# Helix Against Strand: Substitutions in a Minibinder for a PqqD Family Protein

The target is a PqqD family protein from Lachnospiraceae, and the binder covers a mostly greasy patch of it. At the center lie the target's Trp38, Ile58 and Phe111. To one side is a more polar edge, Met60, Asp61 and Gly64. Along another runs a helix presenting Phe102, Ile105 and Asn109, followed by Lys110.

Target sequence: MGRKKEKKENYLDYVFMKNPAYAWKEKEDGLVCLIIEWKGFYHWLAQKVFHRPKQSEIAMDALGSFVWKQLDGKRDMHEVAELVKQEFGEKADPVYERLIKFVEIMRDNKFVLLKEERKDA

The binder is a 64-residue helical minibinder.

Starting design: EEEEEKRKFIERMAKVLYRYYKKYYKKNGKRGREILRMLMIILMPLASENGISLEEFYAILFSQ

Co-folded model of the target and the binder:
Amino acid sequence: MGRKKEKKENYLDYVFMKNPAYAWKEKEDGLVCLIIEWKGFYHWLAQKVFHRPKQSEIAMDALGSFVWKQLDGKRDMHEVAELVKQEFGEKADPVYERLIKFVEIMRDNKFVLLKEERKDA
Amino acid sequence: EEEEEKRKFIERMAKVLYRYYKKYYKKNGKRGREILRMLMIILMPLASENGISLEEFYAILFSQ
């Protein structure tokens, strides 16, 4: 019946969720911005001493914005890639390479989190 | 012209980051990657303020 699945290095089987530590907004043009709120000692120092803004924004392009919206902790990357192909067609090519690179960037910055490791319970 | 100056600034920043990325990411463990992450998060909003998306910033970075 069900055997324990061996953990593969196939990135397309991973499921990611947005990191709730980072707010985001969708602009009128459909593009996503991540909102970076400086916290802790650095926030206090920057605001009181250097008068820096409390928040910074990081803009995404059309492909990244679409992908970001699909990262719901339920879809794996294979499903996300199919949605990207449906939305953008040939403009997304090579879709798997671009998707994986984007998600790796997001994971490395901790903007997204691997939802659940496929571990034996 | 101002836009060209901003792009030149971002390209210089990407070049510096790429040198740090090349030197530290592959050779350093978790601490090196965390330092690079913090630097990237500091610089990404500057790129966005200059009309450069996150994806474009990384494309410039990896083209070095």

In this design, helix 2 supplies Ile41, Ile42, Met44 and Pro45 to the greasy center, while Ser48 makes a side-chain hydrogen bond to the backbone of the target's Ala59. Arg37 sits over Asn109 and Lys110. In helix 3, Leu54 pairs backbone to backbone with Ala59, Glu55 reaches the backbone of Asp61 and Gly64, and Tyr58 touches Ile105 and hydrogen-bonds to Asn109.

Nothing here was measured: structures and outcomes alike are computed. Each mutant is built on the best design so far, called the baseline.

## Arg37Val/Glu55Thr

The binder's predicted affinity for the target decreases greatly with Arg37Val/Glu55Thr, and the baseline stays. Before the change, Arg37 packs against the target's Asn109 and Lys110, and Glu55 hydrogen-bonds to the backbone of Asp61 and Gly64. The model finds no trustworthy placement for either new side chain, so the new contacts cannot be read. One inference is that two shorter side chains give up reach at both ends of the interface.

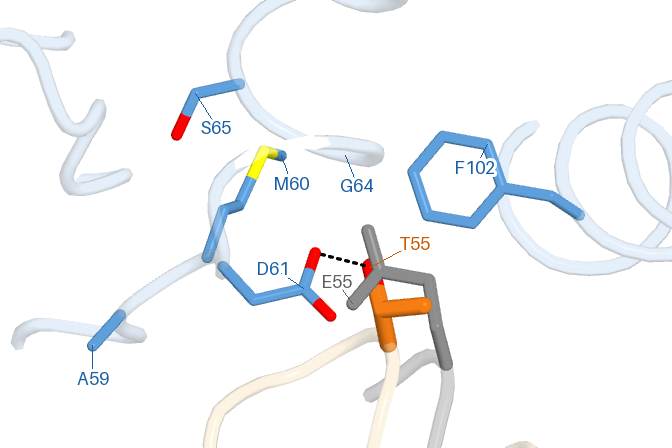
Close-up of Glu55Thr near the target's Asp61, Gly64 and Phe102, with the old side chain gray, the new one orange and the target's residues blue. Each close-up shows one of several predicted models, with close polar atoms joined by dashes; only those that persist from model to model count as bonds in the text.

## Leu54Met/Glu55Asp

With Leu54Met/Glu55Asp in place, the binder plausibly binds the target worse, by prediction, and the baseline stays. Leu54 normally rests on the target's Ile58, beside Glu55 with its backbone hydrogen bonds. Again the modelled positions of the new residues are too uncertain to interpret. Both substitutions are chemically mild, and the contacts do not explain the loss.

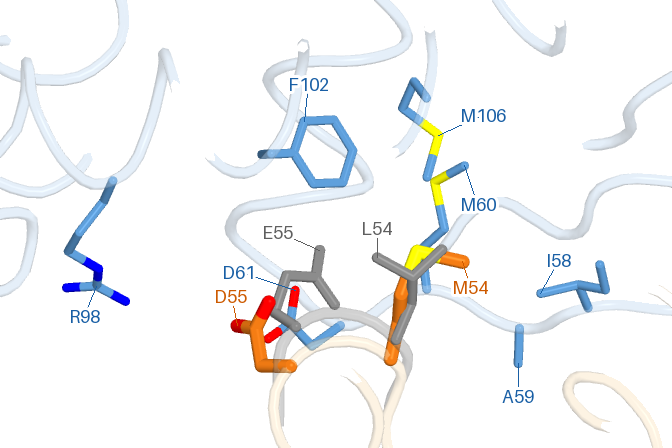
Close-up of Leu54Met and Glu55Asp near the target's Ile58, Asp61 and Phe102.

## Ile42Ala/Pro45Ala

Of the two, the baseline and the Ile42Ala/Pro45Ala mutant, the better predicted binder is the mutant, by a wide margin; it becomes the new baseline. Ala42 still packs on the target's Trp38, while Ala45 only grazes Ser56 and Ile58, where Pro45 packed. Elsewhere, Ser53 gains a hydrogen bond to the target's Asp61, and Phe62 reaches Ile105. Perhaps the smaller side chains let helix 2 settle more comfortably, though the pair cannot be separated.

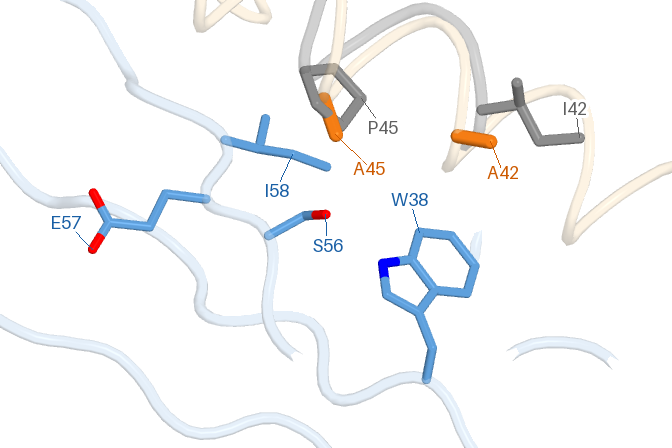
Close-up of Ile42Ala and Pro45Ala near the target's Trp38, Ser56 and Ile58.

## Met38Val/Ser48Lys

Owing to Met38Val/Ser48Lys, the complex is predicted to weaken greatly, and the baseline stays. Val38 keeps the target's Tyr42 and adds Trp38. Ser48 gives up its hydrogen bonds to the backbone of Glu57 and Ala59; Lys48 gains a salt bridge with Glu57 instead. A plausible reading is that a long, charged side chain suits this spot beside Ile58 poorly, despite the new ion pair.

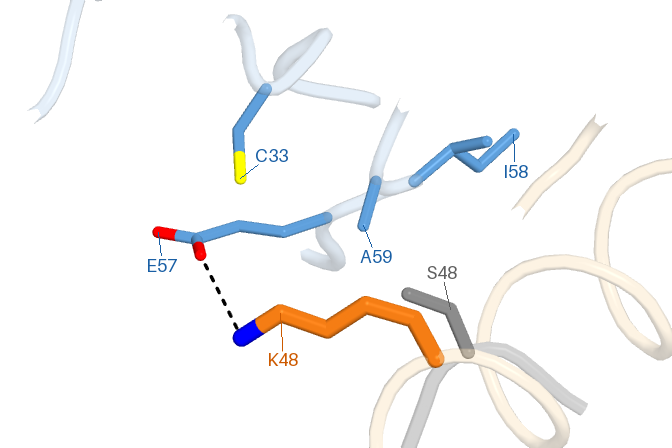
Close-up of Ser48Lys near the target's Glu57, Ile58 and Ala59.

## Glu49Ile/Tyr58Phe

The predicted consequence of Glu49Ile/Tyr58Phe for complex formation is a large loss; the baseline stays. Ile49 cannot keep the salt bridge that Glu49 makes with the target's Arg52. Phe58 lacks the hydroxyl needed to hydrogen-bond with Asn109, although it packs on Phe102, Ile105 and Met106. Two polar links disappear together, which may contribute, but their separate weights are unknown.

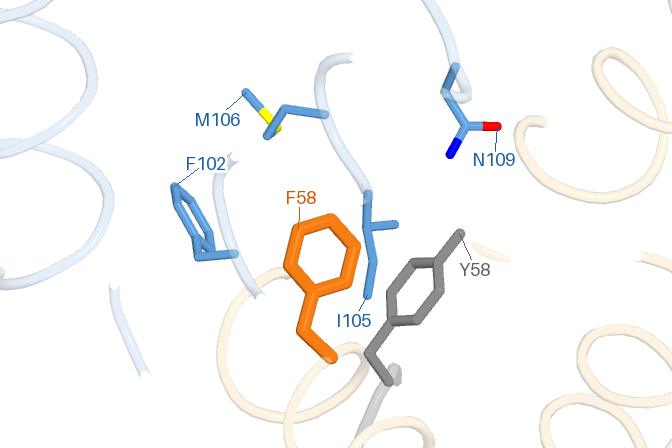
Close-up of Tyr58Phe near the target's Phe102, Ile105 and Asn109.

## Arg37Lys/Glu55Asp

Relative to the baseline, Arg37Lys/Glu55Asp is predicted to disfavor complex formation with the target, so the baseline stays. Lys37 merely brushes Asn109 and leaves Lys110. Asp55 retains the hydrogen bonds to the backbone of Asp61 and Gly64 but no longer packs on Met60 or Phe102. Charge is conserved at both positions, so shorter reach or altered shape is the likelier cause of the thinner contacts.

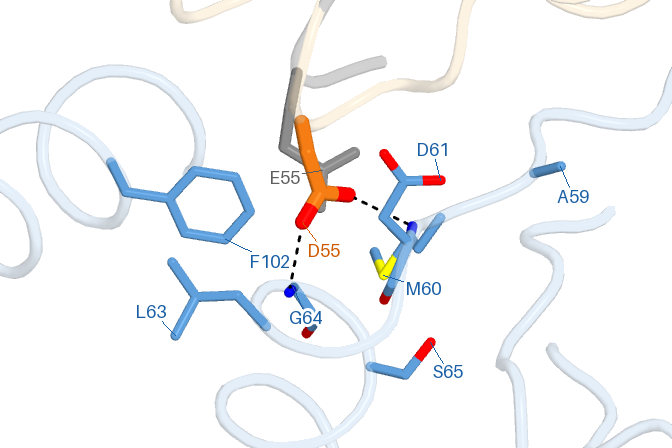
Close-up of Glu55Asp near the target's Met60, Asp61 and Phe102.

## Glu49Trp/Glu55Asp

Predicted affinity decreases with Glu49Trp/Glu55Asp, and the baseline stays. Trp49 lies against the target's Arg52 in place of the salt bridge. Asp55 again keeps its backbone hydrogen bonds while losing Met60 and Phe102. Tyr58 gains Phe102 and Met106, yet Leu54 leaves Met106. The inference is modest: new aromatic packing does not make up for whatever the pair gives up.

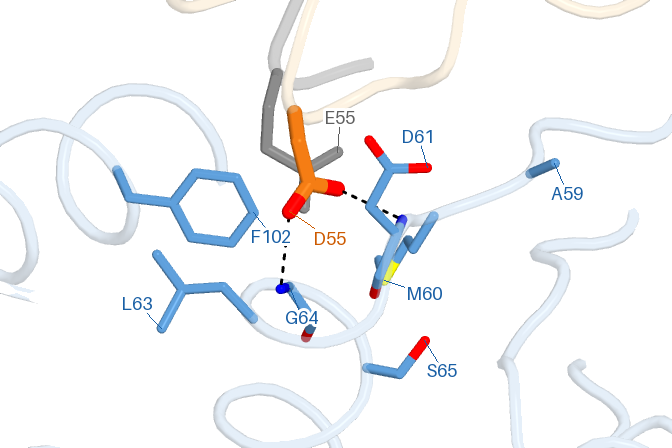
Close-up of Glu55Asp near the target's Asp61, Gly64 and Phe102.

## Tyr25Glu/Leu61Ile

With Tyr25Glu/Leu61Ile in place, the binder plausibly binds the target better, by prediction, and the mutant becomes the new baseline. Neither position has a lasting target contact before or after. The gains are nearby: Tyr21 hydrogen-bonds to the backbone of the target's Asp108, and Lys22 forms a salt bridge with its side chain. Phe62 loses Ile105. Any benefit is presumably indirect, and the contacts do not say which substitution brings it.

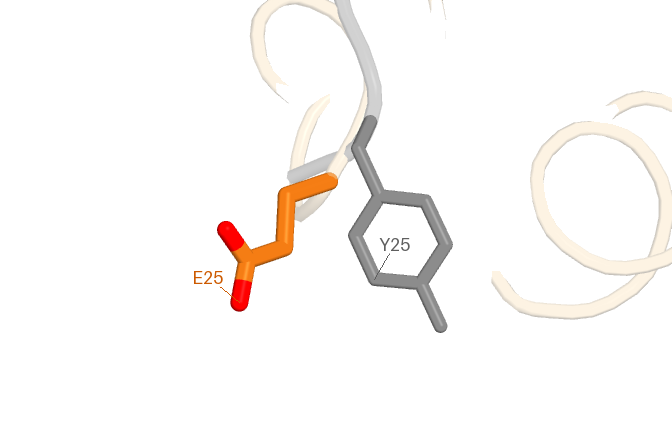
Close-up of Tyr25Glu, with no target residue near enough to be drawn.

## Glu55Asp/Gln64Met

Of the two, the baseline and the Glu55Asp/Gln64Met mutant, the better predicted binder is the baseline, which stays. Asp55 holds its backbone hydrogen bonds and this time Phe102, but loses the target's Met60. Residue 64 has no steady contact in either form. Arg33 also drops a salt bridge with the target's Asp108, which may contribute, since it removes an attraction between opposite charges.

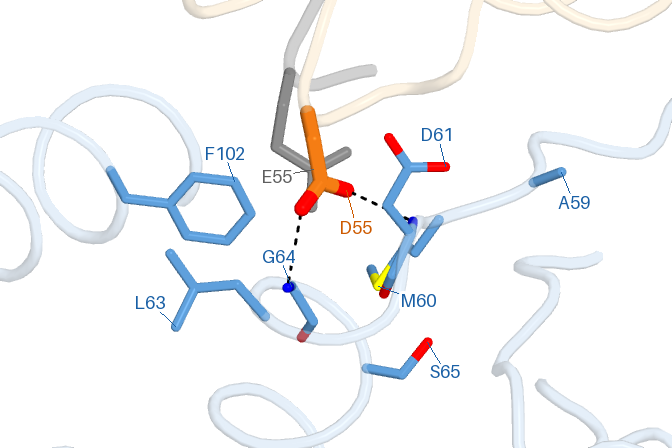
Close-up of Glu55Asp near the target's Met60, Asp61 and Phe102.

## Glu34Gln/Ala42Val

Owing to Glu34Gln/Ala42Val, the complex is predicted to weaken, and the baseline stays. Gln34 barely meets the target's Tyr42. Val42 keeps Trp38 but leaves Ala46 and Phe50. Farther off, Arg33 loses its salt bridge with Asp108, and Arg37 loses hydrogen bonds to Tyr22 and to the backbone of Asn109. Possibly the added bulk at position 42 disturbs how the helix sits.

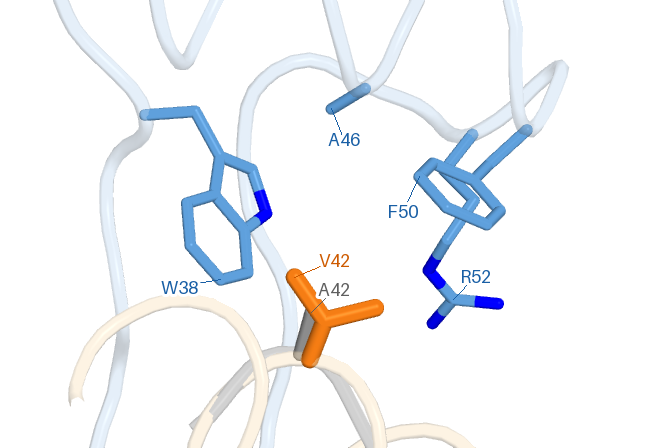
Close-up of Ala42Val near the target's Trp38, Ala46 and Phe50.

## Ala42Ile/Leu43Ala

The predicted consequence of Ala42Ile/Leu43Ala for complex formation is a loss, and the baseline stays. Ile42 touches more of the target than Ala42 does, adding Leu45 to Trp38, Ala46 and Phe50. Ala43, in turn, is too short to keep Leu43's contact with Phe50, and Lys22 loses its salt bridge with Asp108. More contact at position 42 evidently does not guarantee a better prediction.

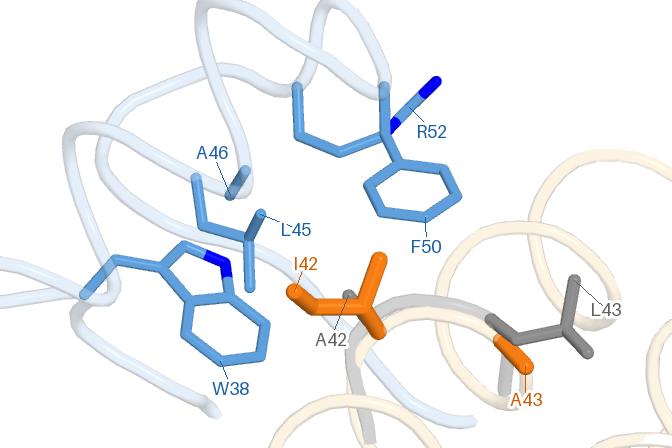
Close-up of Ala42Ile and Leu43Ala near the target's Trp38, Leu45 and Phe50.

## Glu34Ala/Leu46Ala

Relative to the baseline, Glu34Ala/Leu46Ala is predicted to disfavor complex formation with the target; the baseline stays. Both side chains shrink, leaving only faint contact with the target's Tyr42 and Arg52. Arg33 and Arg37 also lose their polar links to Asp108, Tyr22 and Asn109. The simplest inference is lost contact area, shared between the two positions in unknown proportion.

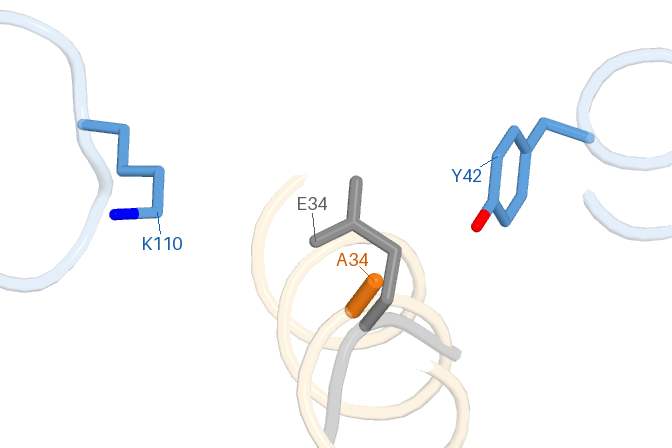
Close-up of Glu34Ala near the target's Tyr42 and Lys110.

## Glu1Ser/Tyr58Val

The binder's predicted affinity increases with Glu1Ser/Tyr58Val, and the mutant becomes the new baseline. Residue 1 has no steady contact either way. Tyr58 gives up its hydrogen bond to the target's Asn109, while Val58 packs on Lys101, Phe102 and Ile105. Tyr18 joins Ile105, and Leu54 reaches Phe102. A compact greasy side chain may suit this greasy helix face. Since Val58, like Phe58, cannot make the hydrogen bond, its loss alone does not explain the earlier setback.

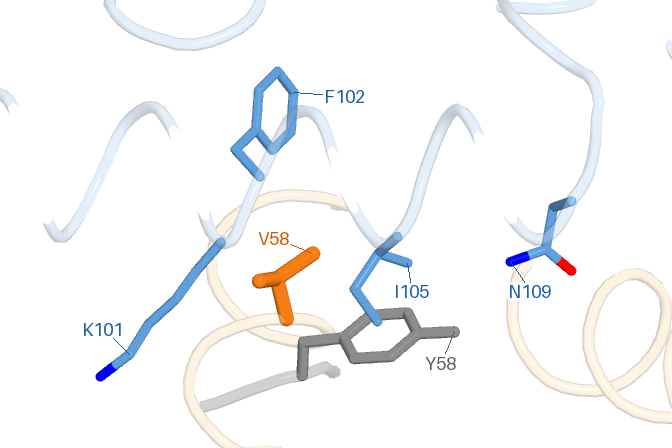
Close-up of Tyr58Val near the target's Phe102, Ile105 and Asn109.

## Asn28Gly/Ser48Thr

With Asn28Gly/Ser48Thr in place, the binder plausibly binds the target about the same, by prediction, so the baseline stays. Thr48 retains the hydrogen bond to the backbone of the target's Ala59 and packs a little more widely, touching Glu57 and Ala59 as well as Ile58. Residue 28 makes no steady contact. Serine and threonine share a hydroxyl, which plausibly accounts for the tolerance.

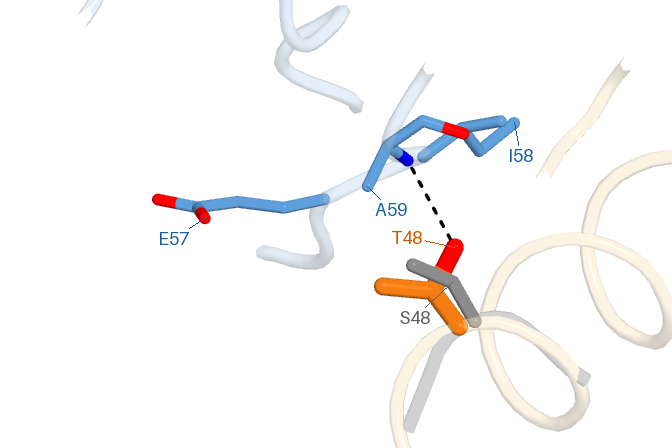
Close-up of Ser48Thr near the target's Glu57, Ile58 and Ala59.

## Arg37Lys/Ile41Val

Of the two, the baseline and the Arg37Lys/Ile41Val mutant, the better predicted binder is the baseline, which stays. Val41 keeps all of Ile41's partners: the target's Ile36, Trp38, Asn109 and Phe111. Lys37 loses the hydrogen bonds to Tyr22 and to the backbone of Asn109, and stays close to like-charged Lys110. This points toward position 37, where positive charge alone seems insufficient, without proving it.

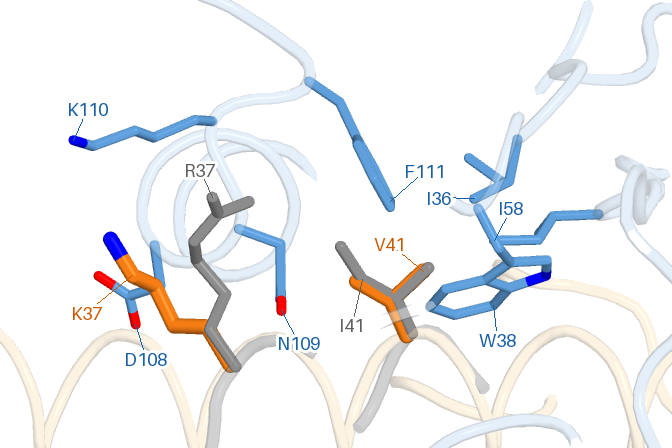
Close-up of Arg37Lys and Ile41Val near the target's Trp38, Asn109 and Phe111.

## Glu49Arg/Glu55Leu

Owing to Glu49Arg/Glu55Leu, nothing much changes: the complex is predicted to stay about as strong as before, and the baseline stays. Arg49 loses the salt bridge, as expected with like-charged Arg52 opposite. Leu55 gives up the backbone hydrogen bonds to Asp61 and Gly64 but packs on Asp61, Leu63 and Phe102. Greasy packing may offset the lost polar contacts here.

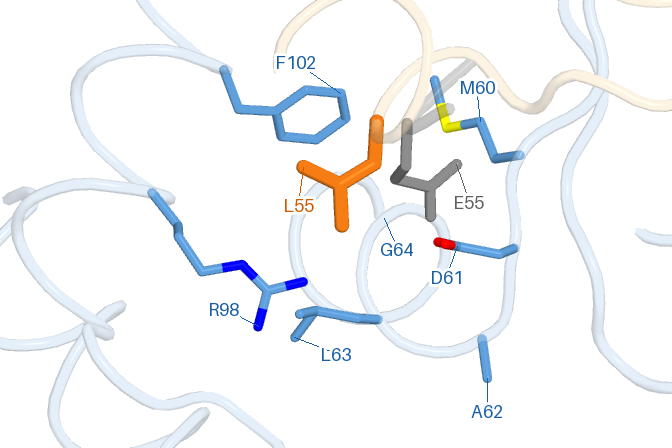
Close-up of Glu55Leu near the target's Asp61, Leu63 and Phe102.

## Leu39Met/Glu49Leu

The predicted consequence of Leu39Met/Glu49Leu for complex formation is no clear difference, and the baseline stays. Met39 has no steady hold on the target's Leu45, Val49 and Phe50, all of which Leu39 touches. Leu49 only skims Arg52. With so many contacts fading, the contacts do not explain why the prediction holds up.

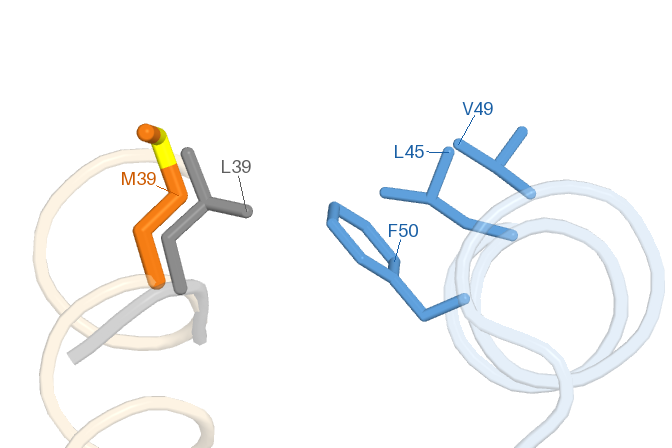
Close-up of Leu39Met near the target's Leu45, Val49 and Phe50.

## Leu39Val/Met40Ala

Relative to the baseline, Leu39Val/Met40Ala is predicted to disfavor complex formation with the target, and the baseline stays. Val39, like Met39, loses Leu45, Val49 and Phe50, so that loss alone cannot account for the result. Ala40 grazes Asn109 just as Met40 does. Phe9 and Leu43 also leave Phe50, but the cause remains open.

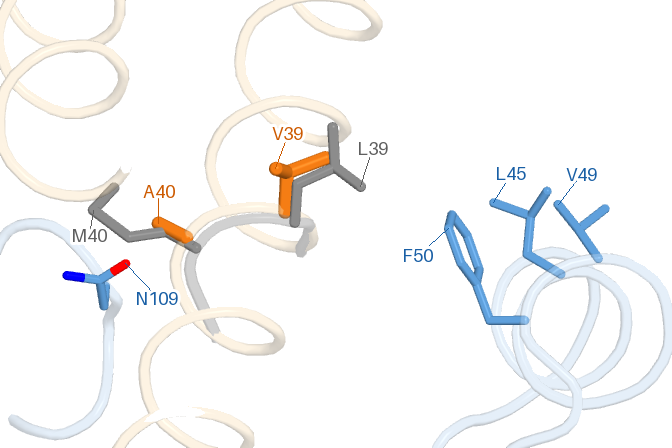
Close-up of Leu39Val and Met40Ala near the target's Leu45, Phe50 and Asn109.

## Glu55Asp/Ser63Asn

The binder's predicted affinity is maintained, more or less, with Glu55Asp/Ser63Asn, and the baseline stays. Asp55 keeps its hydrogen bonds to the backbone of Asp61 and Gly64 while its packing shrinks to Asp61 alone. Residue 63 touches nothing steadily. The retained acid group may be why this shorter side chain is tolerated here.

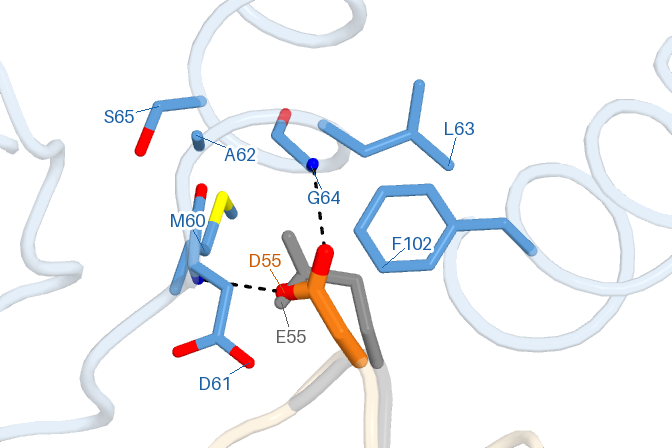
Close-up of Glu55Asp near the target's Asp61, Gly64 and Phe102.

## The design that stands at the end

The overall best is the Glu1Ser/Tyr58Val mutant, which also carries Ile42Ala/Pro45Ala and Tyr25Glu/Leu61Ile. It is predicted to bind far better than the starting design.

Final design: SEEEEKRKFIERMAKVLYRYYKKYEKKNGKRGREILRMLMIALMALASENGISLEEFVAIIFSQ

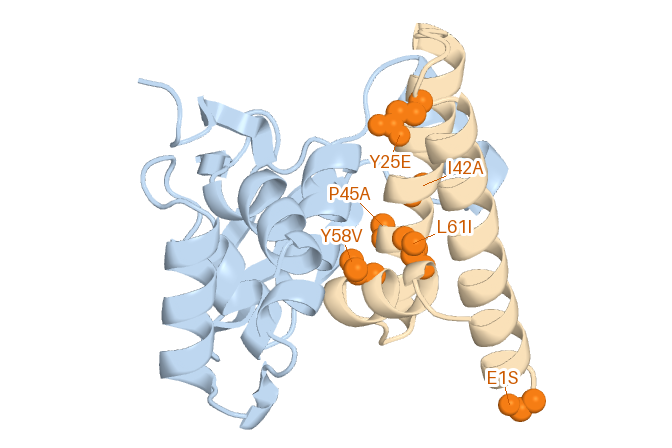
The whole final complex, with the target pale blue, the binder pale orange and the side chains that differ from the start shown as orange spheres.

## What this target wants from a binder

The predictions favor a helix that lies closely over the target's Trp38, Ile58 and Phe111. Position 42 seems to want a small residue: alanine arrives with a large gain, and both valine and isoleucine come with losses, though always in company. Positions 41 and 44 supply greasy contact, and position 48 favors a small hydroxyl side chain, serine or threonine, over lysine.

Arginine looks worth keeping at position 37, since valine and lysine appear only in weaker mutants. Position 58 favors compact, greasy valine against Phe102 and Ile105. Glutamate at position 55 is a sound default, but aspartate and leucine each hold level in one later pairing, so it is not strictly required. The salt bridge from Glu49 to Arg52 also looks dispensable, as arginine and leucine there cost little.

The predictions advise against bulk at position 42, a long charged side chain at position 48, and trimming Glu34 and Leu46 together. Because every mutant carries two substitutions, these remain leads to test one at a time.